# Reshaping a nanobody against a RelE/StbE toxin

The target was a bacterial type II toxin-antitoxin system mRNA interferase toxin of the RelE/StbE family.

Target sequence: MWNRKKNISEIINQINNQSKPYQLGKTNYFLRNSNKLLHKNIRQSVLVSTLYLLVNNPNEPSLYTHKLSFRDHISSKINKKYRLIWYYSKKTPKTIILIDIGNHDNVY

Starting nanobody, numbered sequentially along its chain: DVQLVESGGGLVHPGGSLRLSCAASGRTSDTEAMGWFRQAPGKDREFVAAIARIDDRTYYADSVQGRFTISRDNDKNSVYLQMNSLKPEDTAVYYCAASQILYGLPKSQRYDYWGRGTQVTVSS

Structure prediction before any mutation:
Amino acid sequence: MWNRKKNISEIINQINNQSKPYQLGKTNYFLRNSNKLLHKNIRQSVLVSTLYLLVNNPNEPSLYTHKLSFRDHISSKINKKYRLIWYYSKKTPKTIILIDIGNHDNVY
Amino acid sequence: DVQLVESGGGLVHPGGSLRLSCAASGRTSDTEAMGWFRQAPGKDREFVAAIARIDDRTYYADSVQGRFTISRDNDKNSVYLQMNSLKPEDTAVYYCAASQILYGLPKSQRYDYWGRGTQVTVSS
């Protein structure tokens, strides 16, 4: 279990070290913004669970995954207030590019 | 800060082509996207195209899809807009812009840095 506080890079690295259908990439902005929210507005266990579900199957029903209005950007649920914003990499197969964590009101 | 300098504008007849360039300098690693907007006289500024820094993913307005190509030179911090099959309705000042964030790209308020613009005129 993930009982030690970790930063976003440690979480992503540990998920990417597992044999899952997808790999995670991330933008610099994602790292900065998500680190501000982790352990404050978003519990580590919730984020880890979300990312595990995502790399296993982005269409997992509990993620409520849907396309945003602009060009293949995709939203998946983290909790009641926050959503993970991402897209499928065109450059690297089976790769999900994490671009932001947004409040429901700011994403839509 | 990031500075953006456009070049390549000019006068061209309908059906012609132009290539716009945007040279970026400063803290360019702080940007997640670079792109182009345009503004014709008496109209609102509109999104043309953008390219993502992380994987060169491209985005186009419907009005230019298939005619314009955005690209990036990894070695030179430059972004290009190849404009083919130009029409009189493409006449505008074209602005290079850069955003610190990768989503909401058609919205001009997402862009933190702007060039001064280059005129493109498509006329007989």

All structures and binding outcomes here are a computer model's predictions, not measurements.

## CDR3 and CDR2 against the target's strands

The first mutant carried Y103L in the binder's CDR3, where the tyrosine only grazed target H73, I99 and D100. It ranked better and became the parent, the design on which further edits were made. Leucine lightly touched target H73, I85 and D100, so a smaller nonpolar side chain may simply have fitted more easily.

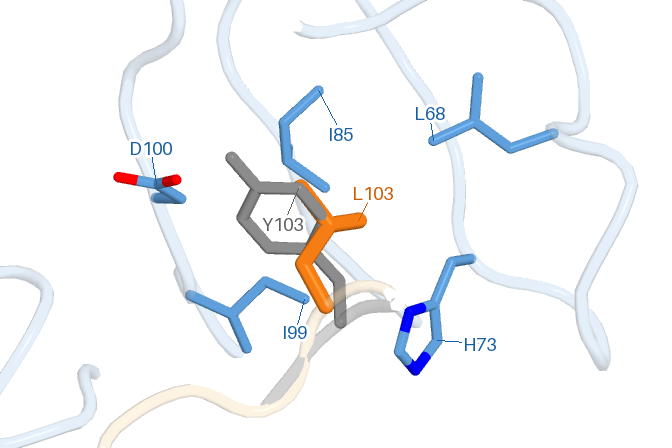
Y103L, with the old side chain gray, the new one orange, and target residues including H73, I85, I99 and D100 blue. Only one of the repeated predictions is pictured each time, with dashes for its possible hydrogen bonds; only those that persist from model to model count as bonds in the text.

Next, I54D and I101L accompanied the reversal L103Y. Binder I54 had rested on target K26 and T27, and I101 on target Y29. Predicted binding was far weaker, with no reliable pose, and the parent stayed. Charge at a nonpolar contact may have compounded the tyrosine's return.

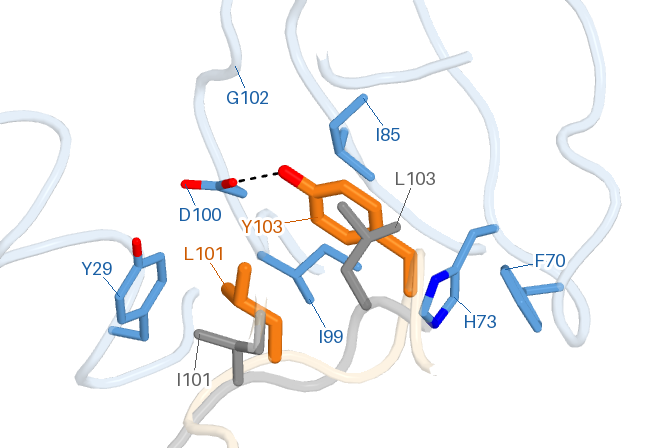
L103Y and I101L among target Y29, H73, I85, I99 and D100.

I54V alone trimmed the CDR2 side chain lying against target K26 and T27. The ranking hardly moved, and the edit was not kept. Valine met target T27 and I97, apparently an even trade.

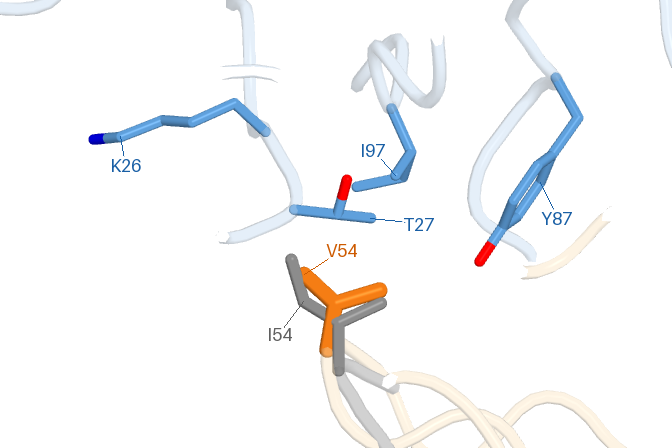
I54V beside target K26, T27 and I97.

I101S put a small polar residue where isoleucine had touched target Y29. Predicted binding was about the same, so the parent remained. Serine still reached the ring, suggesting that bulk was unnecessary there.

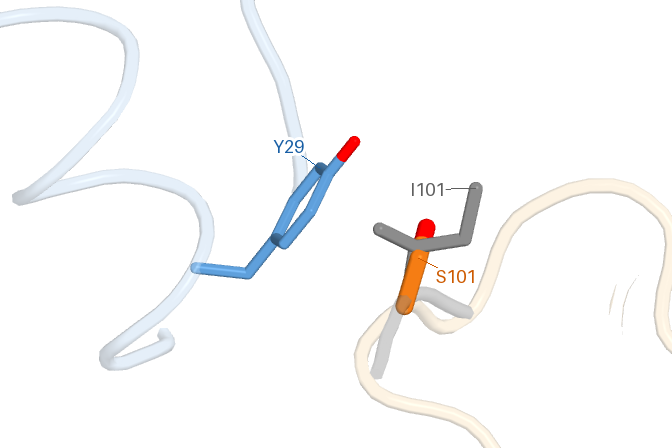
I101S beside target Y29.

I54G, D55V and L102I came together. Binder I54 had contacted target K26 and T27, D55 had hydrogen-bonded to target Y87 and touched K91, and L102 had lain on target Y87 and I99. The mutant ranked far worse and was dropped. It could not be placed confidently, perhaps because it removed packing and a hydrogen-bond acceptor at once.

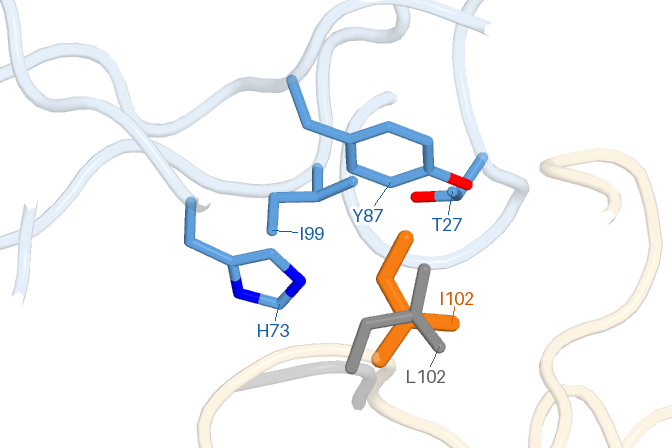
L102I laid onto the parent's pose, near target Y87 and I99.

## The target's F70 loop and T27–Y29 segment

L105K replaced a CDR3 leucine that leaned on target F70. It was predicted to impair binding and was discarded. Lysine scarcely reached F70, and other losses included binder D62's salt bridge to target R71, although binder R57 gained a backbone bond to target Y88. The aromatic ring probably favored an uncharged, nonpolar partner.

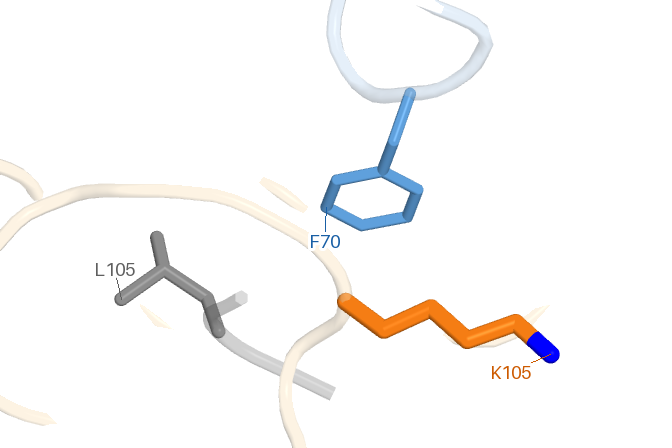
L105K near target F70, with the old binder laid onto the new pose.

E32D was paired with P106G. Binder E32 had touched target T27, N28 and Y29, hydrogen-bonding to the backbone of the latter two, while P106 sat on target F70. The pair ranked better and was carried forward. Aspartate kept those bonds and added one to T27, glycine barely met F70, and binder L102 gained contact with T27. The shorter acid may have fitted more closely, though neither edit was tested alone.

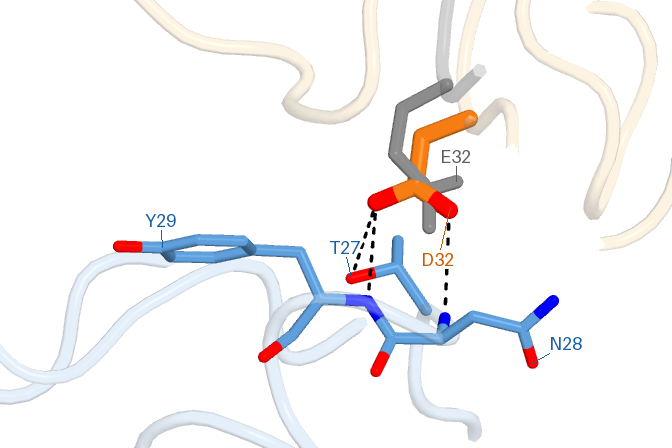
E32D beside target T27, N28 and Y29.

The next mutant combined S29A, D30T and L102F. Binder S29 had made a backbone hydrogen bond with target N28, D30 had brushed target R32, and L102 had nestled against target T27, Y87 and I99. Predicted binding fell sharply, and the parent stood. The edited CDR1 positions kept their contacts, whereas phenylalanine held Y87, lost T27 and I99, and gained a backbone bond with target H73. That made its bulk the likeliest cause.

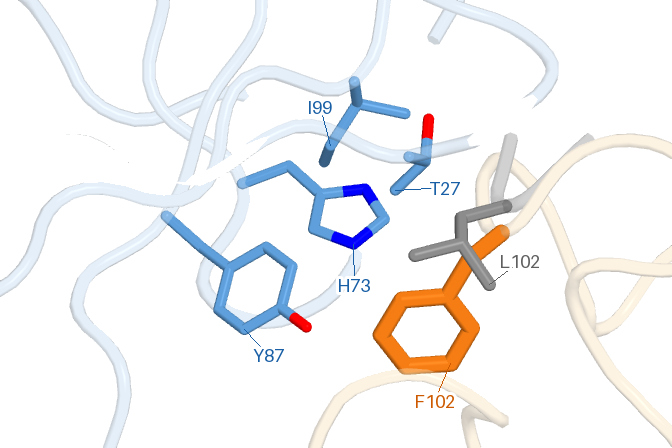
L102F among target T27, H73, Y87 and I99.

D32V exchanged the aspartate bonded to target T27 and the N28–Y29 backbone for a nonpolar residue. This mutant ranked far worse, gave no dependable pose and was rejected. Valine's side chain cannot accept hydrogen bonds, so an important polar anchor was probably lost.

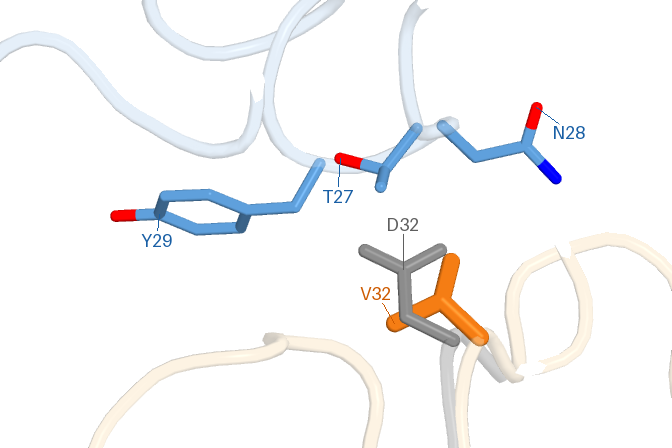
D32V laid onto the parent's pose, by target T27, N28 and Y29.

## The surface around target Y87, I97 and I99

I54V and I101S were then combined, at binder positions touching target I97 and Y29, respectively. Predicted binding was stronger, and both were kept. Valine added target T27, serine retained Y29, binder L103 also reached Y29, and binder Q100 gained a backbone bond with target R32. Each edit had been neutral earlier, so the benefit may have depended on their pairing or on the changed parent.

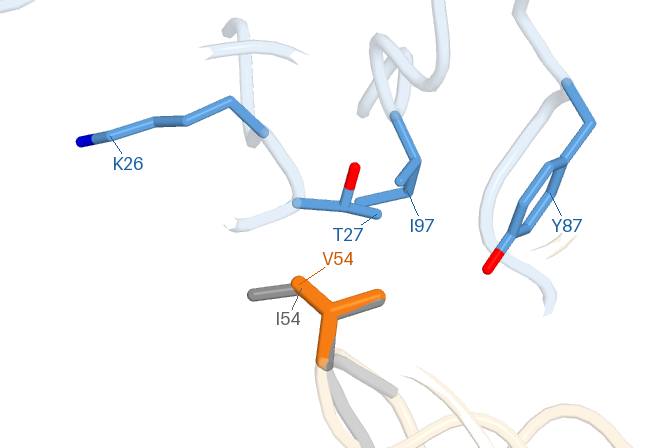
I54V among target K26, T27, Y87 and I97.

L102F and L103M altered neighboring leucines, the first on target T27, Y87 and I99, the second on target Y29, I99, D100 and Y108. The mutant ranked far below the parent and was set aside. Phenylalanine kept its partners, methionine traded Y29 and Y108 for target I85, and binder D32 lost its bond to T27. The new shapes may have disturbed that anchor.

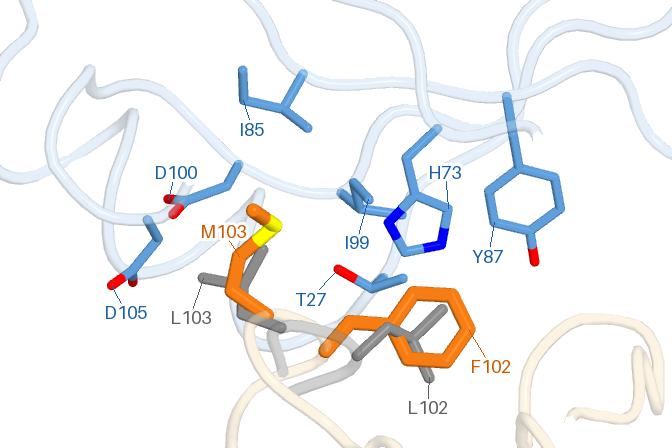
L102F and L103M near target T27, I85, Y87, I99 and D100.

V54L, S101N and L105M changed the binder's contacts with target T27 and I97, with Y29, and with F70, respectively. Predicted binding was weaker, and none was retained. Binder L54 swapped T27 for target K26, and binder L102 also lost T27, while the other edited positions held their partners. Looser packing around T27 was a plausible cause.

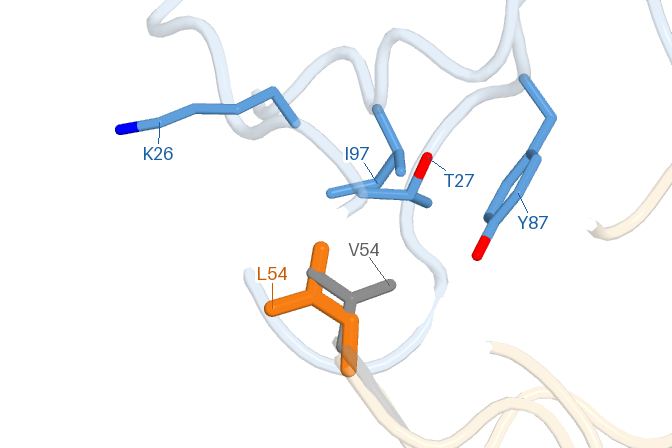
V54L beside target K26, T27 and I97.

## The target's S89–T92 loop and the CDR3 contacts

D55F and D56E edited adjacent CDR2 acids. Binder D55 had hydrogen-bonded to target Y87 and S89, and D56 had formed a salt bridge with target K91. The pair was predicted to impair binding severely and was dropped. No trustworthy pose emerged, but a bulky ring unable to make those hydrogen bonds seemed the likelier problem.

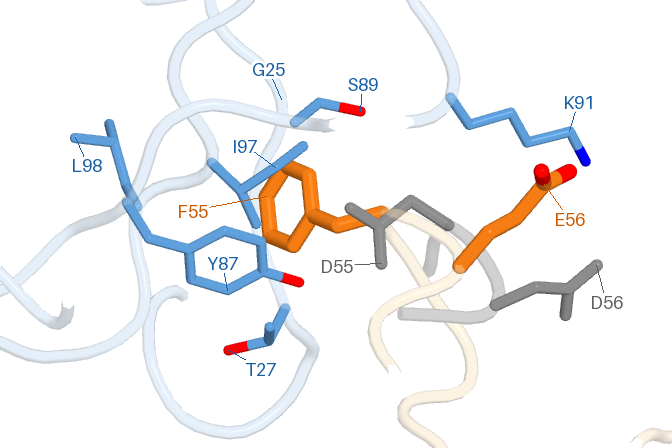
D55F and D56E laid onto the parent's pose, near target Y87, S89 and K91.

D55E lengthened that same acid at target Y87 and S89, alongside Q100L and G104E. Binder Q100 had made a backbone bond with target R32, while G104 had no lasting partner. This mutant ranked better and became the parent. Binder E55 bonded to target S89 and T92 and touched K91, L100 settled on target Y29, and E104 skimmed target F70 and Y108. These gains may have outweighed losses that included the K91 salt bridge and binder Y59's bond to target H73.

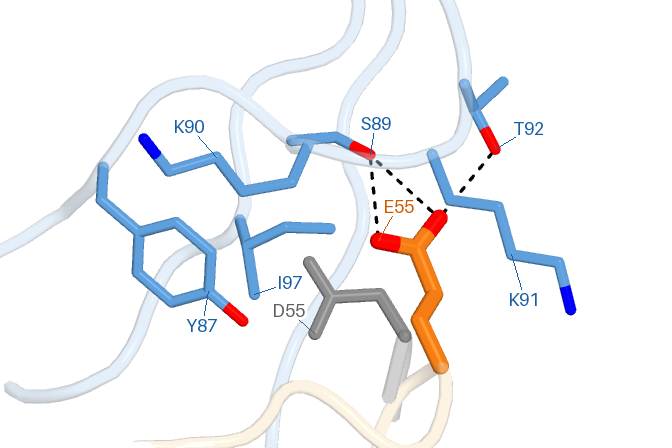
D55E beside target Y87, S89, K91 and T92.

S101A, E104I and G106N followed in CDR3. Binder S101 had rested on target Y29, E104 had grazed target F70 and Y108, and G106 had grazed F70. Predicted binding was much weaker, leaving the parent in place. Alanine kept Y29 and the other two pressed against F70, but binder L100 lost Y29 and binder R57 lost target K90. Crowding around F70 may have shifted the binder.

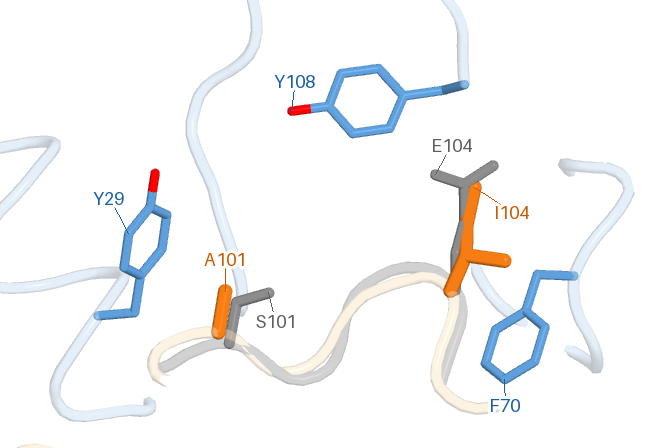
S101A and E104I near target Y29, F70 and Y108.

Another mutant carried S29T, V54I and L103I. Binder S29 had shared a backbone bond with target N28, V54 had met target T27 and I97, and L103 had met target I99, D100 and Y108. The edits were predicted to improve binding and were adopted. Binder T29 kept its bond, I54 kept only I97, I103 added target I85, and Y59 regained its bond to target H73. Isoleucine's branching at 103 may have suited the nonpolar strands, though its contribution was not isolated.

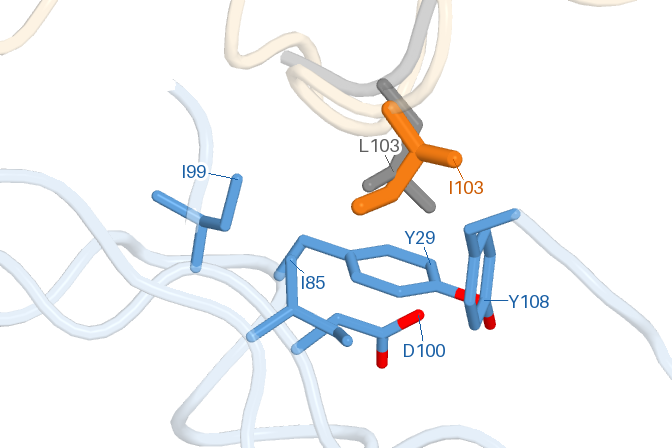
L103I among target I85, I99, D100 and Y108.

E55D and S101Y shortened the acid bonded to target S89 and T92 and enlarged the residue on target Y29. The mutant ranked far worse and was not kept. Aspartate bonded to target Y87 and S89, and tyrosine stayed on Y29, but binder D32 lost its T27 bond and Y29 packing. Since earlier parents had tolerated D55, crowding by tyrosine was the more plausible explanation.

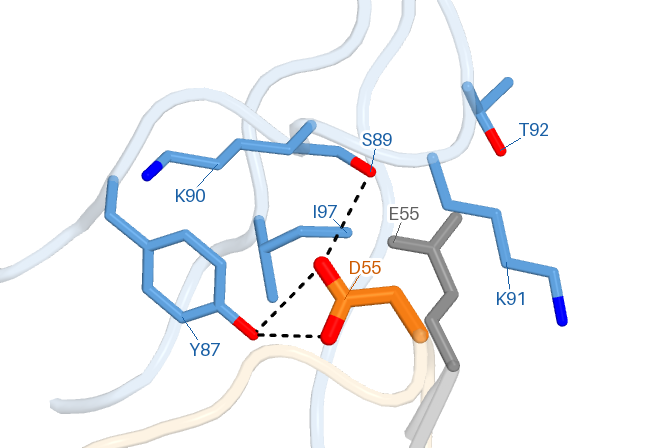
E55D beside target Y87, S89, K91 and T92.

## The whole interface

The best design was the parent formed by S29T, V54I and L103I. It ranked far better than the start, with a confidently modelled interface, and its net edits were S29T, E32D, D55E, Q100L, I101S, Y103I, G104E and P106G.

Final sequence: DVQLVESGGGLVHPGGSLRLSCAASGRTTDTDAMGWFRQAPGKDREFVAAIARIEDRTYYADSVQGRFTISRDNDKNSVYLQMNSLKPEDTAVYYCAASLSLIELGKSQRYDYWGRGTQVTVSS

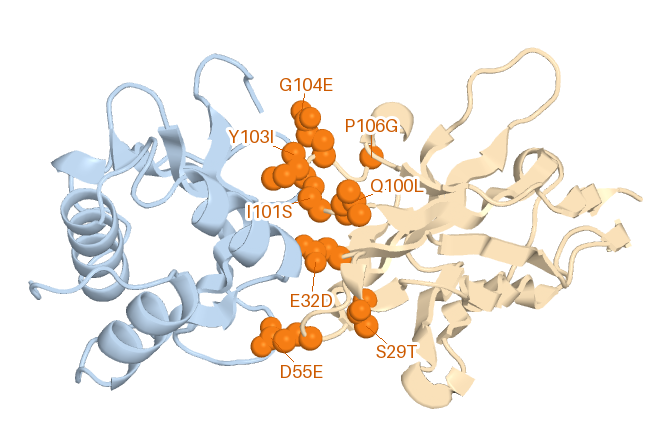
The final complex, with the target pale blue, the binder pale orange, and side chains that differ from the start as orange spheres.

The predictions favored two polar anchors on the binder: aspartate at 32, bonding to target T27 and the N28–Y29 backbone, and an acid at 55, where glutamate reached target S89 and T92. They also favored moderately sized aliphatic side chains: isoleucine or valine at 54 on target I97, leucine at 102 on target T27, Y87 and I99, and isoleucine at 103 across target I85, I99, D100 and Y108. Binder L100 and a small S101 suited target Y29, while binder L105 and the unedited Y59 covered target F70.

The clearest things to avoid were valine at binder position 32 and lysine at 105, each tested alone. Nonpolar residues at 55, aspartate or glycine at 54, aromatic rings at 101 or 102, and isoleucine at 104 with asparagine at 106 appeared only in combinations that ranked far worse, so those warnings are less certain.